# Minibinder variants against a Malaciobacter DUF1902 protein

The target is a DUF1902 domain-containing protein from Malaciobacter, or possibly one domain of it.

Target sequence: MIIFEATIKENGIGGWFLELKDTTSQRVENCEDLKEFSETIEKMGLDYGGHVDEVKWIVDENVPQKHIVEVKEQMAKIQKELFNDSND

The binder is a helical minibinder of 92 residues.

Starting sequence: SPRLREKIFFAQFVLLFHVHESKEIAKELRENGGSKQILKDIKSLISKLKILLQIFKVLLKKANKKEAKEIRKHIARTKETIGELEELKRQV

The site on the target spans two helical stretches, roughly K35 to E42 and K72 to S86, and a loop and strand running from V52 to W57. All structures and changes in binding described here are computed, and none is measured in the laboratory. Each design is compared with the reference, the best design up to that point, which at first is the starting sequence.

1. What does I55K do in binder helix 2? Prediction: The modelled interaction gets weaker. Isoleucine lies against target L82 and F83, while lysine keeps only F83. The hydrogen bond from binder H18 to target Q79 also goes, as do contacts with target S38 and S86. A charged side chain probably suits this hydrophobic patch poorly.

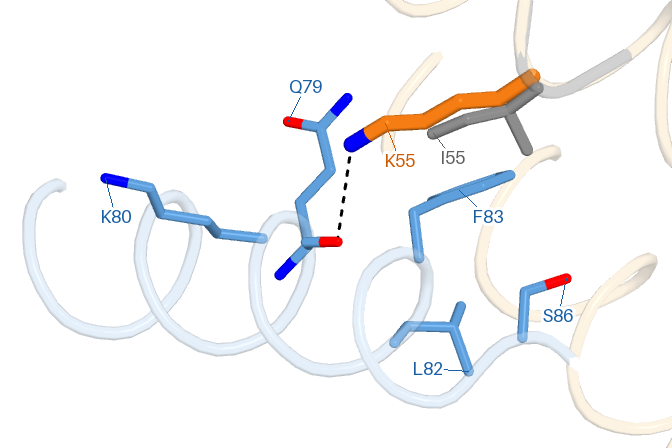
I55K near target L82 and F83, with the old side chain gray, the new one orange and target residues blue. These views use one predicted model apiece and draw its polar contacts as dashes; the text follows the consensus of the predictions, so the two can differ.

2. How does F13A fare in binder helix 1? Prediction: It scores about level with the reference and is not kept. Phenylalanine touches target L34, F37, S38, W57 and M75, whereas alanine only grazes target I41. Binder F17 picks up target V71, but the contacts do not explain why losing the ring costs so little.

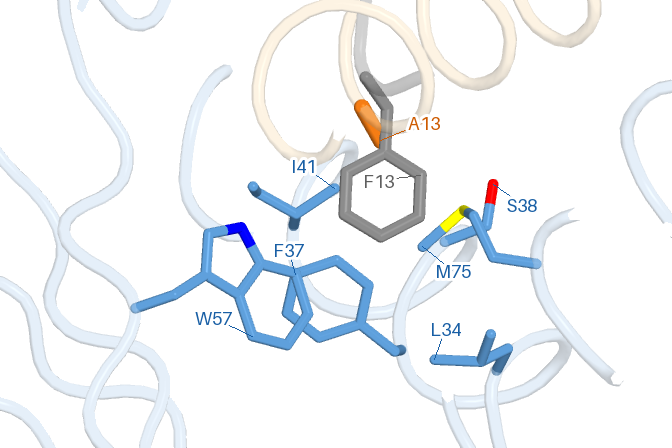
F13A among target L34, F37, S38, I41, W57 and M75.

3. What follows from E70T in binder helix 3? Prediction: Computed affinity is essentially unchanged, and the reference stays. Neither glutamate nor threonine holds a steady contact with the target, which probably explains why removing the charge makes little difference.

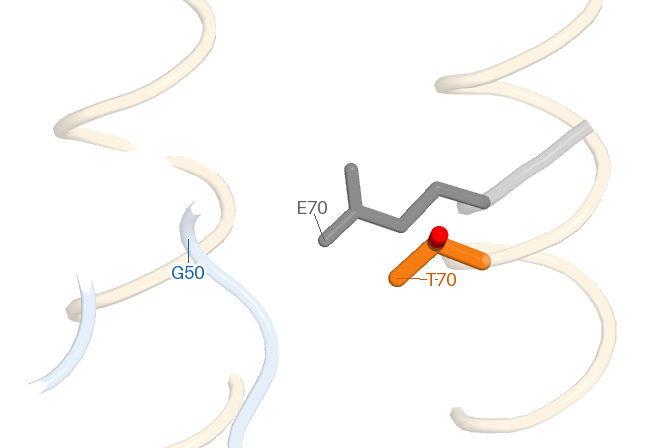
E70T shown with target G50.

4. What is the effect of K7G in binder helix 1? Prediction: This design is expected to be a weaker binder. Lysine rests against target L82. The glycine variant cannot be placed reliably, so its contacts are unknown. Glycine offers no side chain for packing and tends to loosen helices, and either effect could contribute.

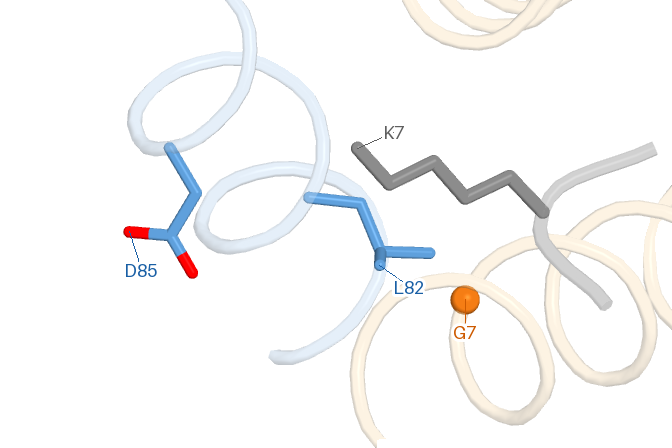
K7G shown with target L82 and D85.

5. How does V14Y in binder helix 1 compare? Prediction: It scores below the reference. Valine fits against target M75, I78 and Q79, and tyrosine keeps only the first two. Binder E6 and F9 gain contacts, but binder F13 loses target S38, W57 and M75. The large ring may disturb the seating of the helix.

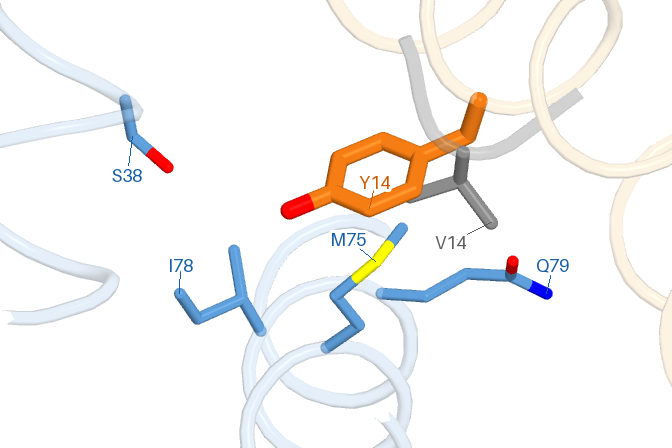
V14Y beside target S38, M75, I78 and Q79.

6. What happens with F9R in binder helix 1? Prediction: The modelled interaction gets stronger, and this design becomes the reference. Phenylalanine lies on target I41 and E42. Arginine runs along target S38, E39 and E42 and forms a salt bridge with E42, as binder R5 now does too. Packing shifts elsewhere, with binder L16 reaching target V52 and binder F17 leaving target K72. Positive charge seems a better match for this acidic patch.

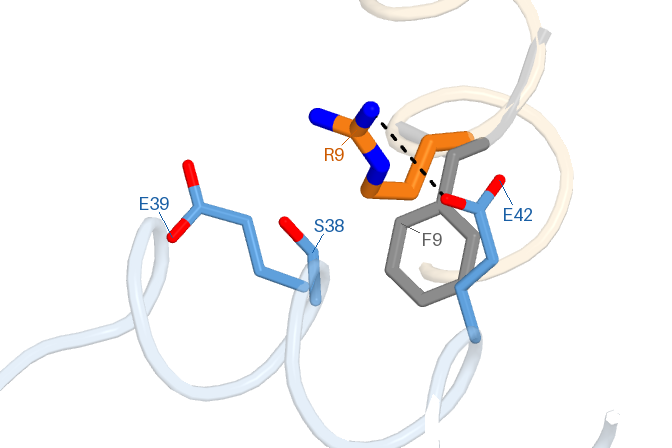
F9R near target S38, E39 and E42, with the old binder laid onto the new pose.

7. What does H20I do in binder helix 1? Prediction: Computed affinity is much lower. Histidine contacts K56 and W57 on the target strand, while isoleucine reaches only W57. Binder L16 and K23 also lose target V52 and E54, respectively. A branched, nonpolar side chain may fit badly along the strand, where backbone groups favor polar partners.

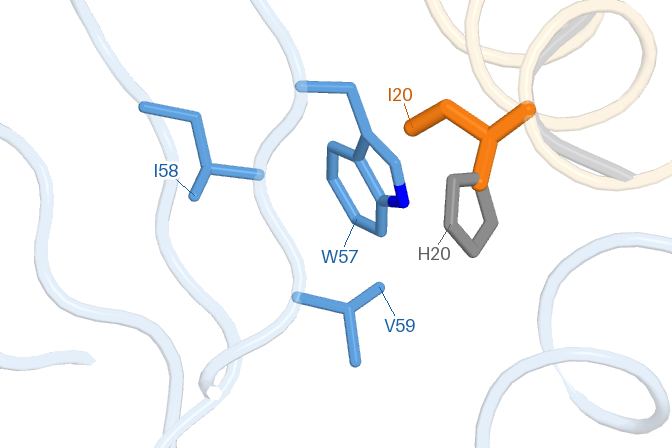
H20I near target W57, I58 and V59, with the old binder laid onto the new pose.

8. How does I51V fare in binder helix 2? Prediction: The modelled interaction hardly changes, and the edit is not carried forward. Both side chains sit against target F83, so the extra methyl group of isoleucine appears dispensable here.

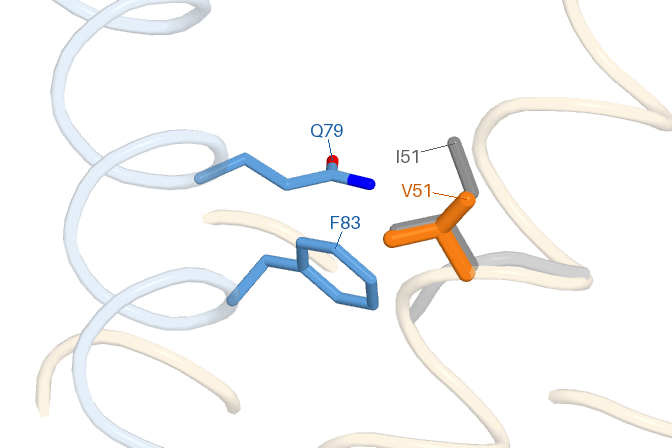
I51V beside target Q79 and F83.

9. What comes of I55V in binder helix 2? Prediction: The edit is expected to destabilize the complex. Valine still touches target L82 and F83. Binder R9 gains a salt bridge to target E39, but binder F13 loses target I41, and binder E70 comes close to the like charge of target E42. Together with I55K, this suggests that the patch prefers the full nonpolar bulk of isoleucine.

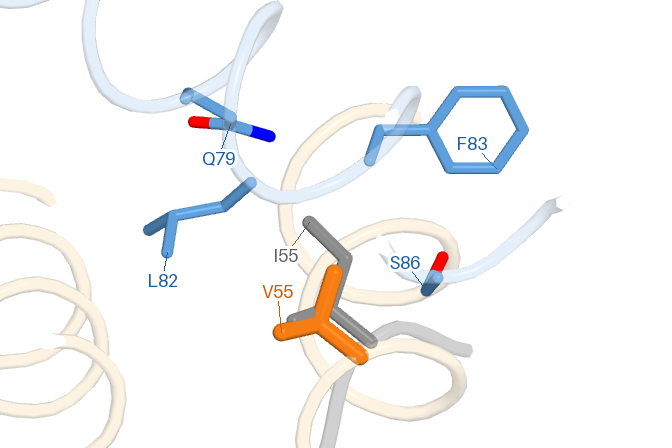
I55V beside target Q79, L82, F83 and S86.

10. What is the effect of R5K in binder helix 1? Prediction: It scores about the same as the reference, which keeps R5. Arginine forms a salt bridge with target E42, whereas lysine only brushes it. The bridge may add little because binder R9 already pairs with that glutamate.

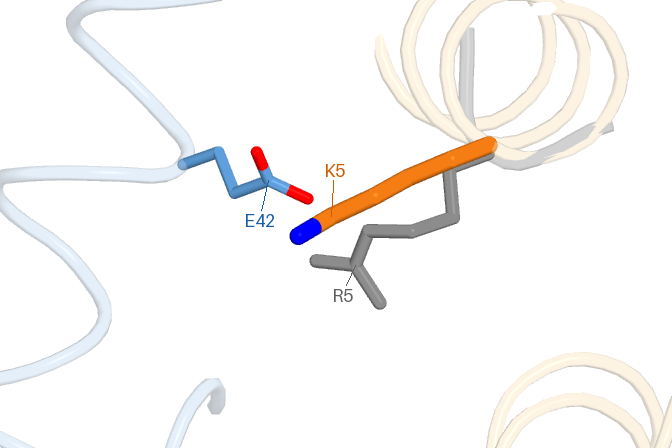
R5K shown with target E42.

11. What happens with H18N in binder helix 1? Prediction: The design is expected to be a much weaker binder. Histidine makes a hydrogen bond to target Q79, which asparagine scarcely reaches. Both side chains are polar, so the length and geometry of histidine probably matter.

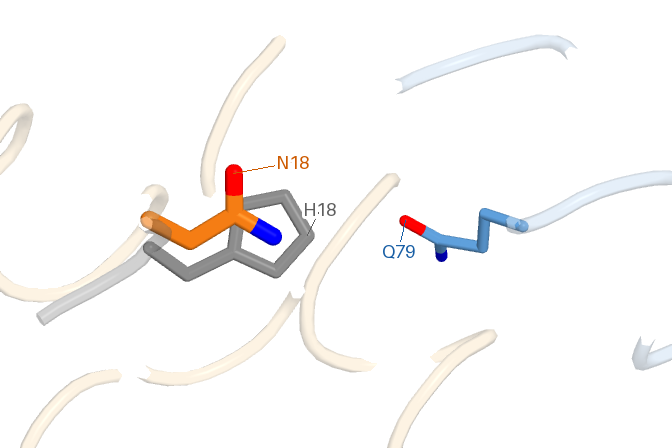
H18N shown with target Q79.

12. How does F10Q in binder helix 1 compare? Prediction: Computed affinity is much higher, and F9R/F10Q becomes the reference. Phenylalanine contacts target K35, S38, I78 and L82, while glutamine keeps just I78 and L82. The contacts alone do not explain the gain. One possibility is that a slimmer, flexible, polar side chain sits more comfortably between the two target helices.

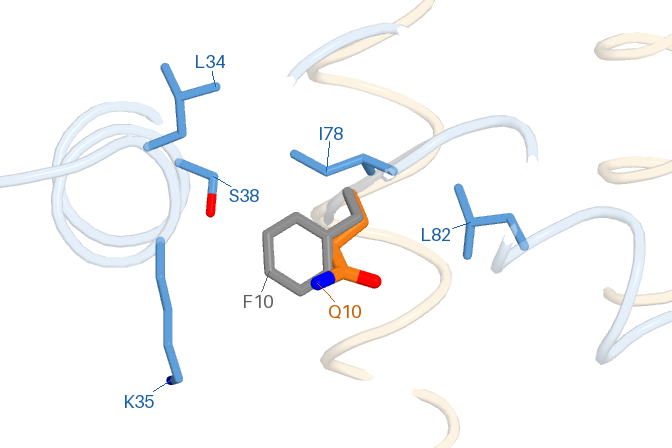
F10Q among target L34, K35, S38, I78 and L82.

13. What does A11I do in binder helix 1? Prediction: It scores far below the reference. Alanine only skims target L82, and isoleucine presses against it. Meanwhile binder K7, F13 and V14 lose target D85, I41 and I78, respectively. The added bulk probably props the helix away from the target.

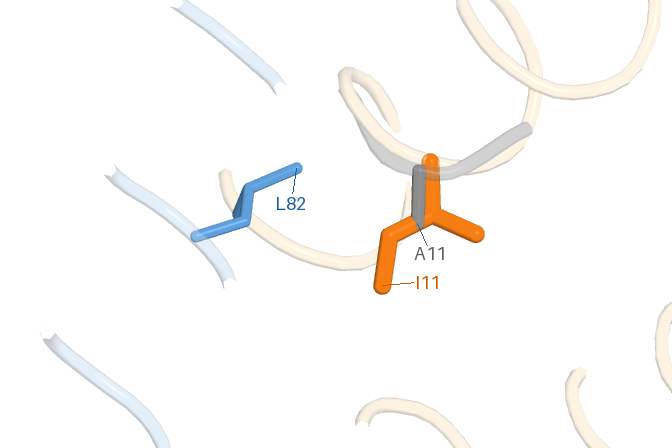
A11I beside target L82.

14. What follows from L52F in binder helix 2? Prediction: The modelled interaction gets much weaker. Leucine makes only glancing contact with target Q79. Phenylalanine lies against it, while binder F13 loses target I41. The ring may crowd this region, although the contacts do not account for so large a drop.

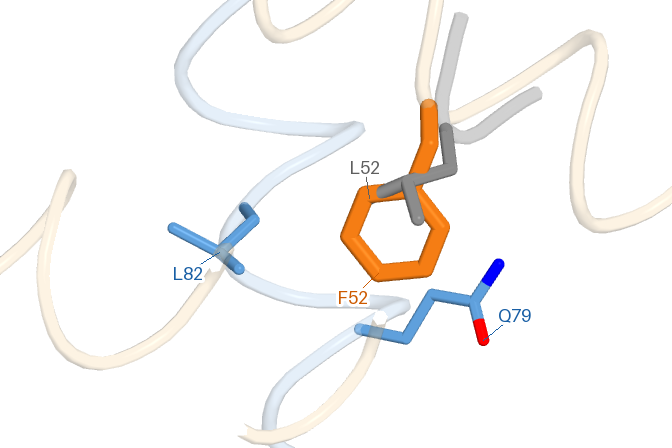
L52F beside target Q79 and L82.

15. How does F17V fare in binder helix 1? Prediction: The edit is expected to destabilize the complex greatly. Valine keeps the phenylalanine's contacts with target W57 and M75 and adds target V55, and new hydrogen bonds form along the strand. However, binder F13 loses target L34 and W57, and binder V14 loses target I78. Valine probably cannot fill this hydrophobic space as the broad ring does.

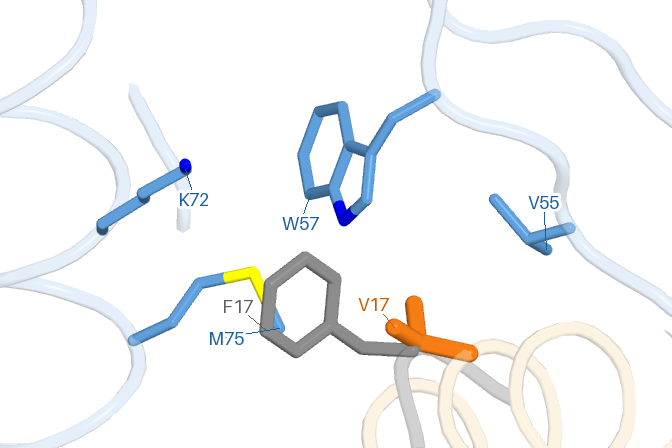
F17V among target V55, W57, K72 and M75.

16. What does F13A do in binder helix 1 when added to F9R/F10Q? Prediction: It scores above the reference and is carried forward. Phenylalanine touches target L34, F37, S38, I41, W57, M75 and I78, and alanine keeps F37 and S38. Binder V14, L16 and F17 gain target M75, I41 and K72, respectively, suggesting that the helix settles more snugly without the ring. The same edit is neutral in design 2, so its benefit appears to depend on F9R, F10Q or both.

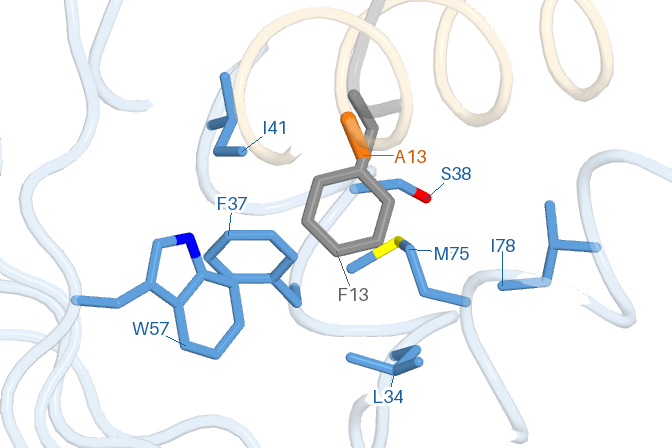
F13A among target L34, F37, S38, I41, W57, M75 and I78.

17. What comes of H20N in binder helix 1? Prediction: Computed affinity stays about the same, and the reference keeps histidine. Asparagine gives up target K56 but still touches target W57 and makes a hydrogen bond to its backbone. The isoleucine side chain of design 7 cannot form such a bond, which may explain the contrast, though the references differ.

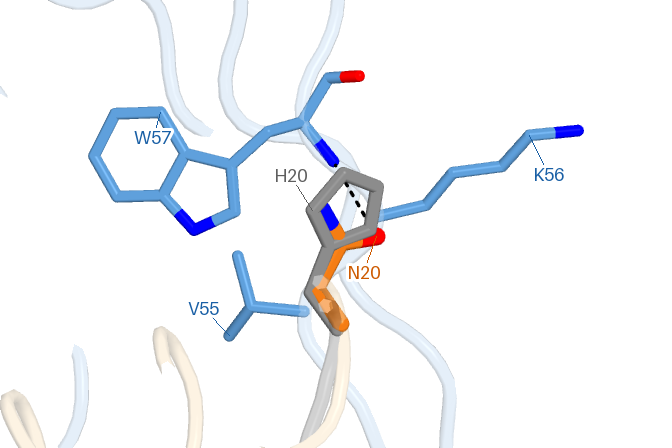
H20N beside target V55, K56 and W57.

18. How does K48R in binder helix 2 compare? Prediction: It scores on a par with the reference and is not adopted. Lysine and arginine both make a backbone hydrogen bond to target Q79, a link that probably depends little on the side chain.

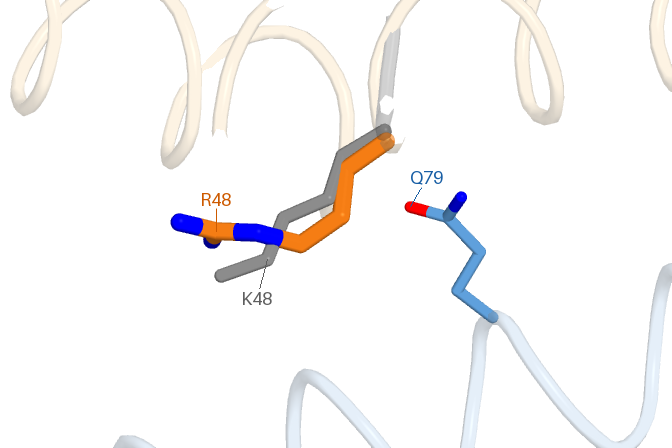
K48R shown with target Q79.

19. What happens with K48Y in binder helix 2? Prediction: The modelled interaction is about as strong as before, and lysine stays. Tyrosine preserves the backbone hydrogen bond to target Q79 and adds contact with target A76, while binder V14 loses target M75. These changes may offset each other, or each may matter little.

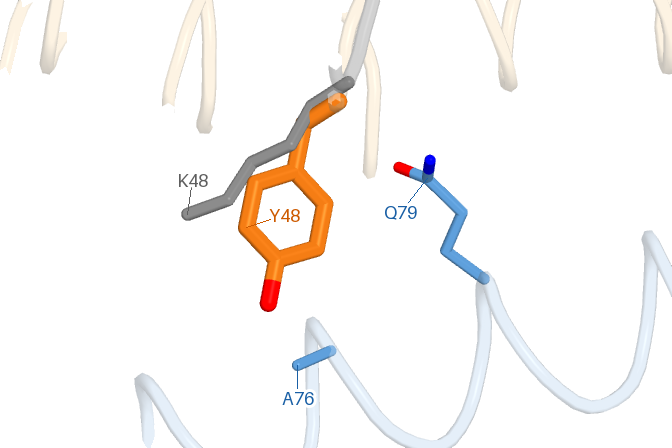
K48Y beside target A76 and Q79.

The best design overall is design 16, F9R/F10Q/F13A. Its predicted affinity is far higher than that of the starting design, and its interface is modelled with confidence.

Final sequence: SPRLREKIRQAQAVLLFHVHESKEIAKELRENGGSKQILKDIKSLISKLKILLQIFKVLLKKANKKEAKEIRKHIARTKETIGELEELKRQV

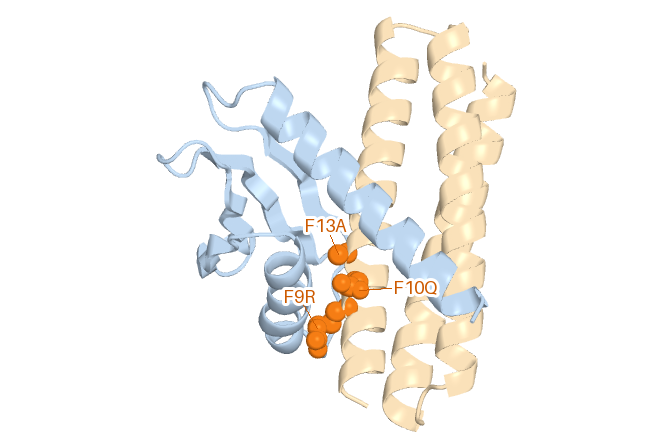
The whole final complex, with the target pale blue, the binder pale orange and the F9R/F10Q/F13A side chains as orange spheres.

The predictions favor a binder whose helix 1 carries most of the interface. They favor arginine at binder position 9, facing target E39 and E42, and glutamine over phenylalanine at position 10. With those in place, alanine is preferred at 13. The compact binder residues A11 and V14 suit the target helix around I78 and L82, while the ring of binder F17 covers target W57 and M75. Binder position 18 favors histidine for its hydrogen bond to target Q79, and position 20 takes histidine or asparagine, both able to bond to the backbone of target W57.

On binder helix 2, the predictions favor isoleucine at 55 against target L82 and F83. Binder positions 5, 48, 51 and 70 tolerate the replacements tried. The changes to avoid in the binder, as modelled, are added bulk at 11, 14 or 52, glycine at 7, valine at 17, asparagine at 18, isoleucine at 20, and a charged or shorter side chain at 55.